Student: The target is a DUF5783 family protein from Halomicroarcula laminariae, and the site is a mostly helical surface. The binder is a nanobody, numbered sequentially rather than by an antibody scheme.

Target: MTDFDPEQFEDKYANYFPQLQKAYQQAFEVMNDRYDSELVHAIDQQILNESEPFYDDDQGFYVELPESPVDRLTAIIVDDEKLSTVLEEYVGQIETELHDIFGVER

Starting nanobody: QVQLVESGGGLVQAGGSLRLSCAASGFSLSEYSNHWYRQAPGKEREWVAAIIKKKRETHYADSVKGRFTISRDNAKNTVYLQMNSLKPEDTAVYYCNVSDGWFFAPANNYWGQGTQVTVSS

Predicted starting complex, target first:
Amino acid sequence: MTDFDPEQFEDKYANYFPQLQKAYQQAFEVMNDRYDSELVHAIDQQILNESEPFYDDDQGFYVELPESPVDRLTAIIVDDEKLSTVLEEYVGQIETELHDIFGVER
Amino acid sequence: QVQLVESGGGLVQAGGSLRLSCAASGFSLSEYSNHWYRQAPGKEREWVAAIIKKKRETHYADSVKGRFTISRDNAKNTVYLQMNSLKPEDTAVYYCNVSDGWFFAPANNYWGQGTQVTVSS
């Protein structure tokens, strides 16, 4: 079921858990093909594990990261600029997948 | 070696209660989001409940809200599903699942073998 109702997204896990899971899974697959697998796994496990997807009528879907996201990565050594770039791309990919799965423009 | 072992299933009359347990070994449940799923005969596996990693937030599918409660005992490394006001429609094999990504991590996505719950009318 992929019909989107913004009112139902207020209880997003009860109503849309499989779709949310699919969005994160598809974004992971894109990022894992584009970047080093160890880095992408670490970002998913240490940063995105505390992220939360939201919807707003003006913004569309967006993902909130936990506080100090770059500092949470301890599983591998990577320079902060590269980490920030990959993280921004990963978050952007999740937001793209959410729009695609739910059929929402922009 | 990572294991999840469900227990507590059985036969119960409609309106009754059961408490399922999922004991983990080889890793700490508190490092993961913990879920219950169920699969009735001839149906696809459906999500039932979740307890979120560090926030300890709980979430439920509409079909079980108000009747089921998920909880976690970190000292026992065990997650529970308290099922009250059971209906014949709740008959299924119940599976414990953990995931280290909020929604995705195939390499770190673990399932138990399941425990049968049968609710008779």

Tutor: Every structure and outcome here is a computed prediction, with no experiment behind it.

Student: What happens with K53->N and K54->V in the nanobody's CDR2?

Tutor: Predicted binding is weaker, so the starting design remains the running best. Binder K53 only grazes target Q45 and N49, while K54 forms a salt bridge with target E50, despite lying near the positive R72. The mutant has no reliable pose. Losing the bridge may matter, but the two mutations cannot be separated.

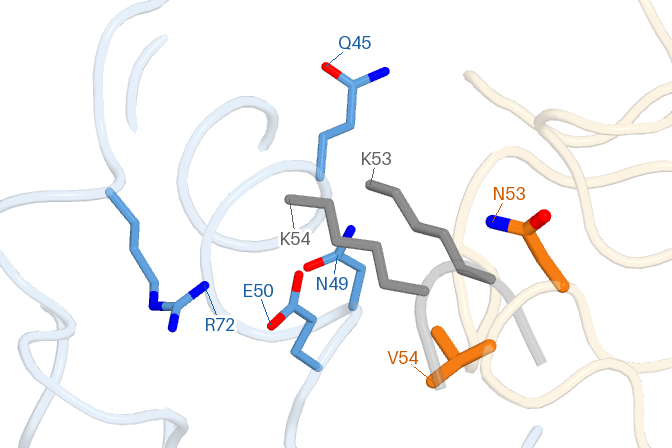
K53->N and K54->V, with old side chains gray, new ones orange, and target Q45, N49, E50 and R72 blue. The close-ups each come from a single predicted structure, whose polar contacts are dashed; only those that persist from model to model count as bonds in the text.

Student: And F103->V, in CDR3?

Tutor: It is inferior by the score. Binder F103 nestles among target Y13, F17, L20, Q21, Y24 and P53, a largely hydrophobic pocket. The mutant cannot be placed with confidence, perhaps because valine is too short to fill it.

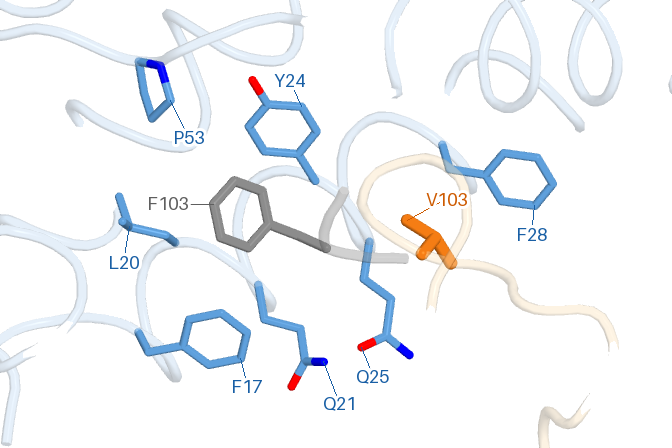
F103->V laid onto the earlier pose, with target F17, L20, Q21 and Y24.

Student: What about F103->Y?

Tutor: This gives weaker predicted binding and an uncertain pose. Tyrosine keeps the ring but adds a hydroxyl, which may be too bulky or polar for the pocket.

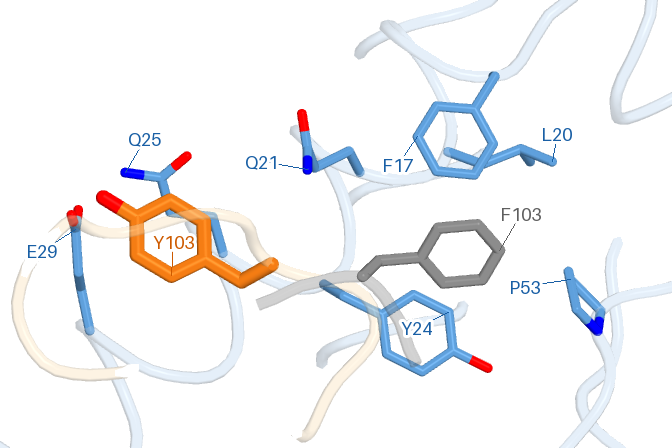
F103->Y laid onto the earlier pose, with target F17, L20, Q21 and Y24.

Student: How does G101->R with F103->E fare?

Tutor: The pair is inferior by the score, and no dependable pose emerges. Binder G101 barely reaches target D44, and arginine adds much bulk there. Burying glutamate in the pocket is probably costly, though either mutation could be responsible.

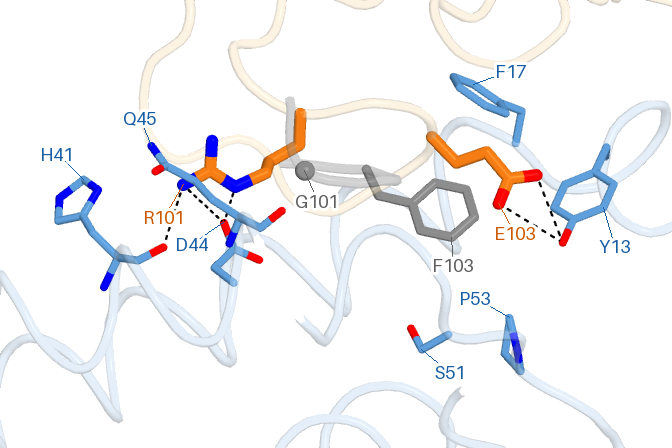
G101->R and F103->E, with target Y13, F17, D44 and Q45.

Student: What does F103->L do?

Tutor: Predicted binding is stronger, making this the running best. Leucine retains the packing against target Y13, F17, L20, Y24 and P53, and the backbone hydrogen bond to Q21. Binder P106 now meets target H41, while binder H35 and W102 lose contact with target F17 and N49, respectively. Leucine plausibly offers more reach than valine without the bulk of a ring.

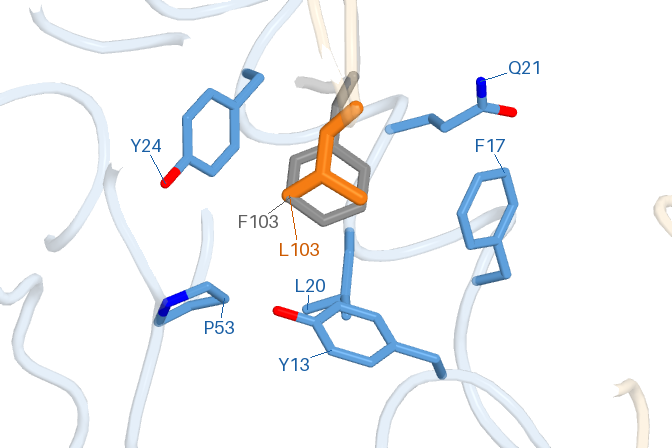
F103->L, with target Y13, F17, L20 and Y24.

Student: And its neighbor, W102->F?

Tutor: That mutant is superior by the score and is carried forward. Both rings rest against target Y13 and F17, so the contacts do not explain the gain. The smaller ring may simply fit more easily.

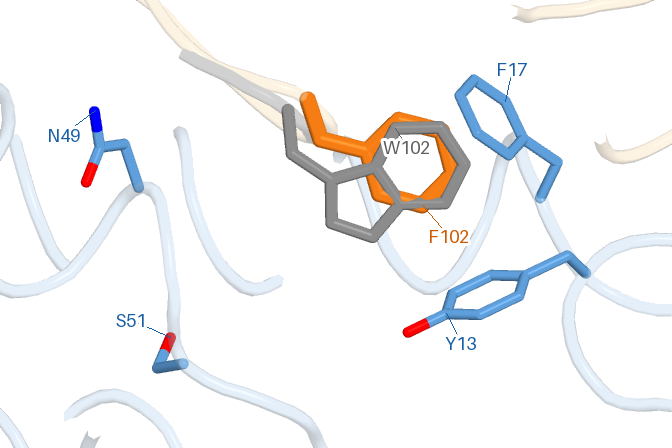
W102->F, with target Y13, F17 and N49.

Student: What comes of G101->S together with F104->G?

Tutor: Predicted binding is far stronger, and both join the running best. Binder G101 only brushes target N49, whereas serine hydrogen-bonds to target D44. Position 104 trades packing against target Y24, Q25 and F28 for a backbone hydrogen bond to Q25. The backbones of binder D100 and F102 also gain bonds to target N49, although L103 loses its bond to target Q21. Glycine may let the loop settle differently, but the credit belongs to the pair.

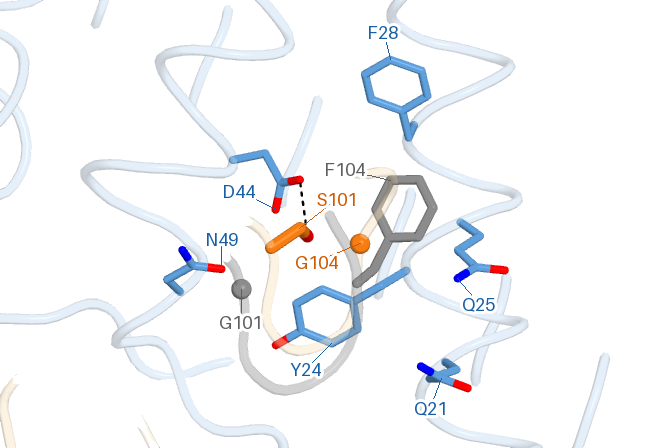
G101->S and F104->G, with target Y24, Q25, F28, D44 and N49.

Student: Back in CDR2, what about K53->R?

Tutor: Predicted binding is essentially unchanged, and lysine stays. In the running best it hydrogen-bonds to the backbone of target Q45, while arginine merely skims Q45 and N49. That bond seems to contribute little.

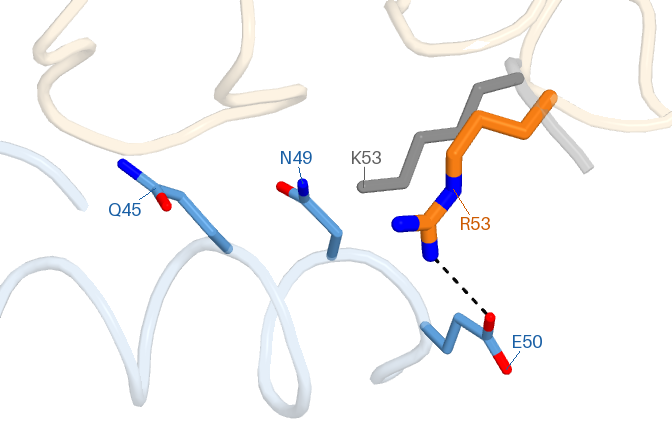
K53->R, with target Q45, N49 and E50.

Student: And S101->L with P106->Q, in CDR3?

Tutor: This mutant is far inferior by the score. Leucine lies against target F28 and D44 but cannot make serine's hydrogen bond. Binder P106 hardly touches target H41, while glutamine leans on target Q25. The pose shifts, and binder D62 and D100 lose their respective bonds to target A14 and Q45. A greasy side chain beside an aspartate may be unfavorable, but neither mutation is tested alone.

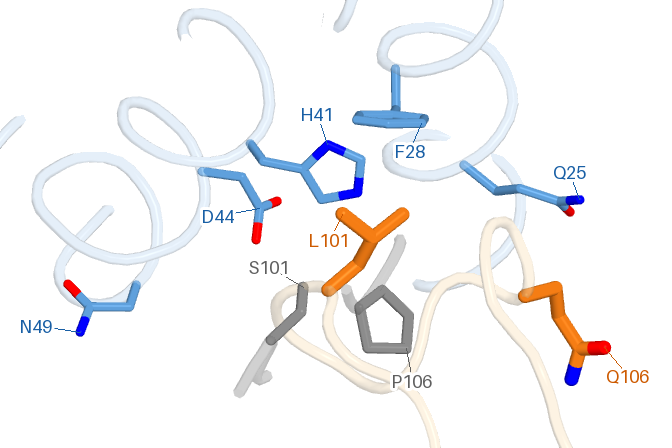
S101->L and P106->Q, with target Q25, F28, H41 and D44.

Student: How does A105->S compare?

Tutor: Predicted binding is much weaker. Binder A105 sits against target F28, its backbone hydrogen-bonded to H41 and D44. Serine keeps the F28 and D44 contacts but loses the H41 bond, and binder A107 also leaves H41. The hydroxyl may disturb a snug fit.

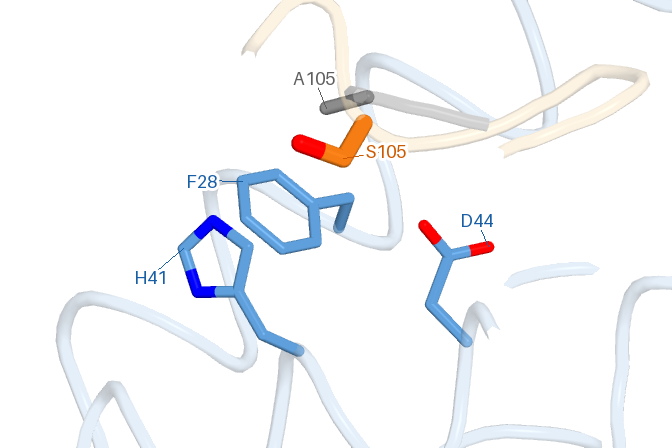
A105->S, with target F28, H41 and D44.

Student: What about D100->L?

Tutor: By the score it is inferior. Leucine still touches target Q45, but aspartate's hydrogen bond to it disappears, as does the backbone bond to target N49. Binder A105 and A107 also lose their hold on target H41. A polar partner appears to suit Q45 better.

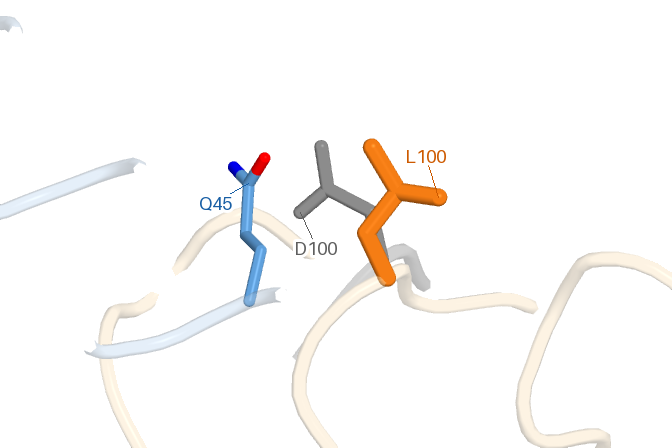
D100->L, with target Q45.

Student: And L103->F combined with G104->I?

Tutor: The result is far weaker predicted binding, with no trustworthy pose. In the running best, L103 fills the pocket and the G104 backbone bonds to target Q25. Enlarging both may crowd the loop, though this mutant cannot apportion the blame.

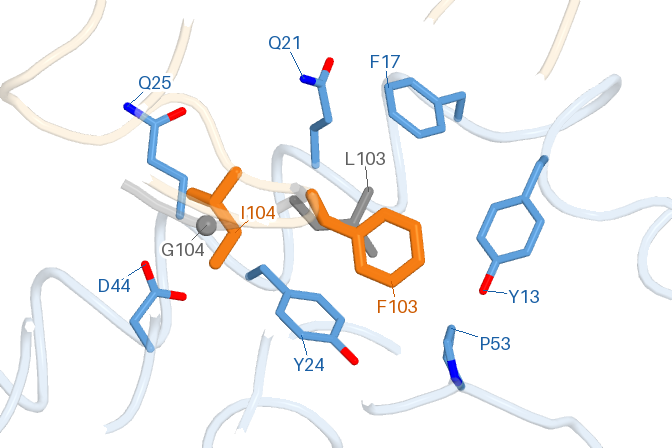
L103->F and G104->I, with target F17, Q21, Y24 and Q25.

Student: What happens with A105->L?

Tutor: It is far inferior by the score. Leucine preserves alanine's contacts with target F28 and D44 but loses the H41 bond, and binder G104 loses its bond to target Q25. Since both serine and leucine fare badly, limited room is a likelier explanation than polarity alone.

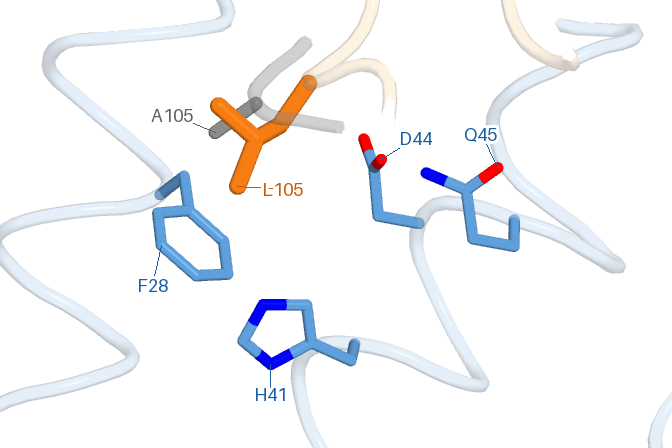
A105->L, with target F28, H41, D44 and Q45.

Student: And L103->F by itself?

Tutor: Predicted binding becomes much weaker. Like leucine, the ring contacts target F17, L20, Q21 and Y24, and it adds Y13 and backbone bonds to Q21 and Q25. However, binder A105 loses its bonds to target H41 and D44. The local gains seem to come at the expense of the rest of the loop.

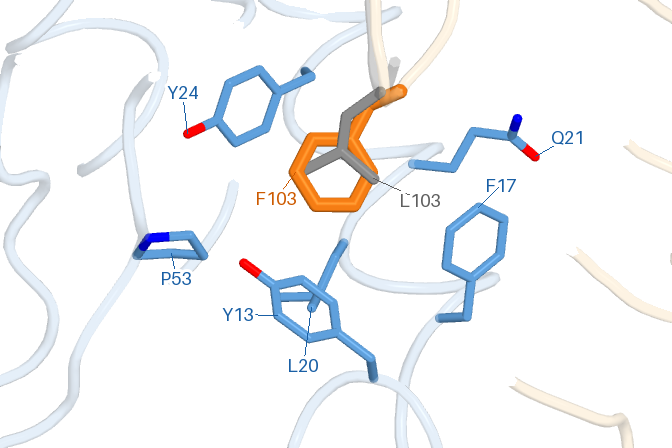
L103->F, with target Y13, F17, L20, Q21 and Y24.

Student: What does G104->A do?

Tutor: The mutant is far inferior by the score. Alanine touches target Y24, but glycine's backbone bond to Q25 is gone, along with those from binder A105 to target H41 and D44. This loop shape probably depends on glycine's small size or backbone freedom.

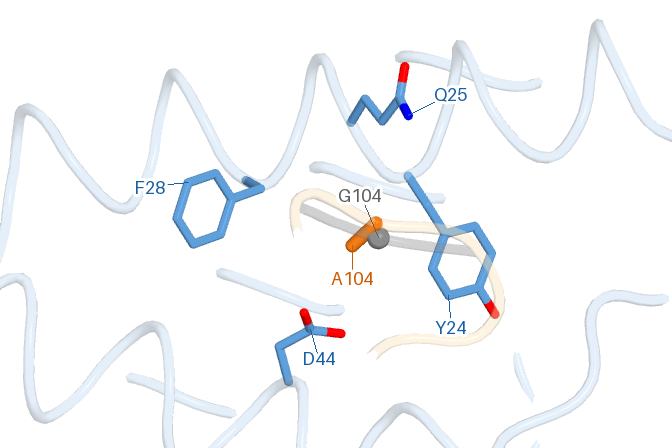
G104->A, with target Y24, Q25, F28 and D44.

Student: How about S33->N, in CDR1?

Tutor: Predicted binding is stronger, and this becomes the running best. Serine makes no lasting contact, whereas the longer asparagine hydrogen-bonds to target N49. Binder K53 gains packing against that residue and K55 against target E50, while binder D100 loses its backbone bond to N49. The added reach plausibly explains the gain.

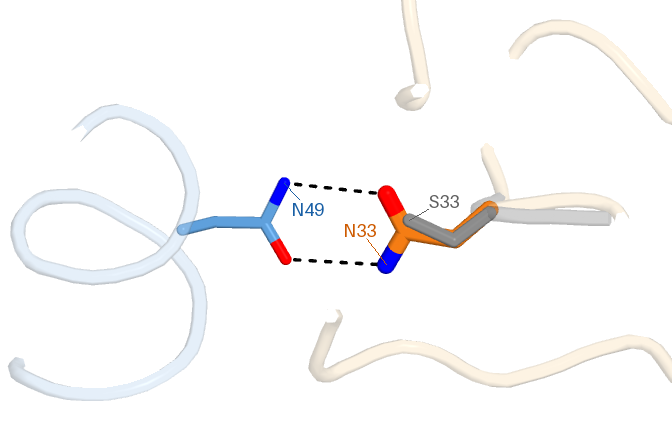
S33->N, with target N49.

Student: Which design is best overall?

Tutor: The one carrying S33->N, G101->S, W102->F, F103->L and F104->G. It is far superior to the start by the score, with a confidently predicted interface.

Final nanobody: QVQLVESGGGLVQAGGSLRLSCAASGFSLSEYNNHWYRQAPGKEREWVAAIIKKKRETHYADSVKGRFTISRDNAKNTVYLQMNSLKPEDTAVYYCNVSDSFLGAPANNYWGQGTQVTVSS

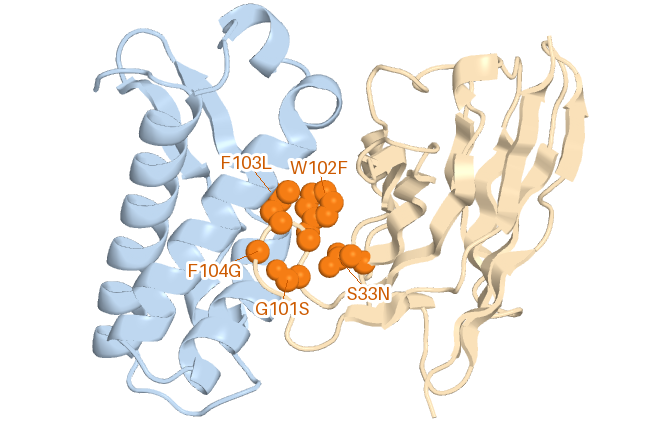
The final complex, with the target pale blue, the binder pale orange and the changed side chains as orange spheres.

Student: What does this target want from a binder?

Tutor: The predictions favor a close-fitting CDR3 with moderately sized hydrophobic side chains: F102 against target Y13 and F17, and L103 in the pocket extending to L20 and Y24. Tiny residues follow, G104 and A105, whose backbones bond to target Q25, H41 and D44. Polar binder residues N33, D100 and S101 pair with target N49, Q45 and D44, respectively. Framework W47 also covers target Y13 and F17, and K65 forms a salt bridge with target D11, though neither is tested by mutation.

The predictions disfavor valine or aromatic rings at binder position 103, and probably charge there too. They also disfavor enlarging G104 or A105 in the final loop, and replacing hydrogen-bonding side chains at 100, and perhaps 101, with leucine.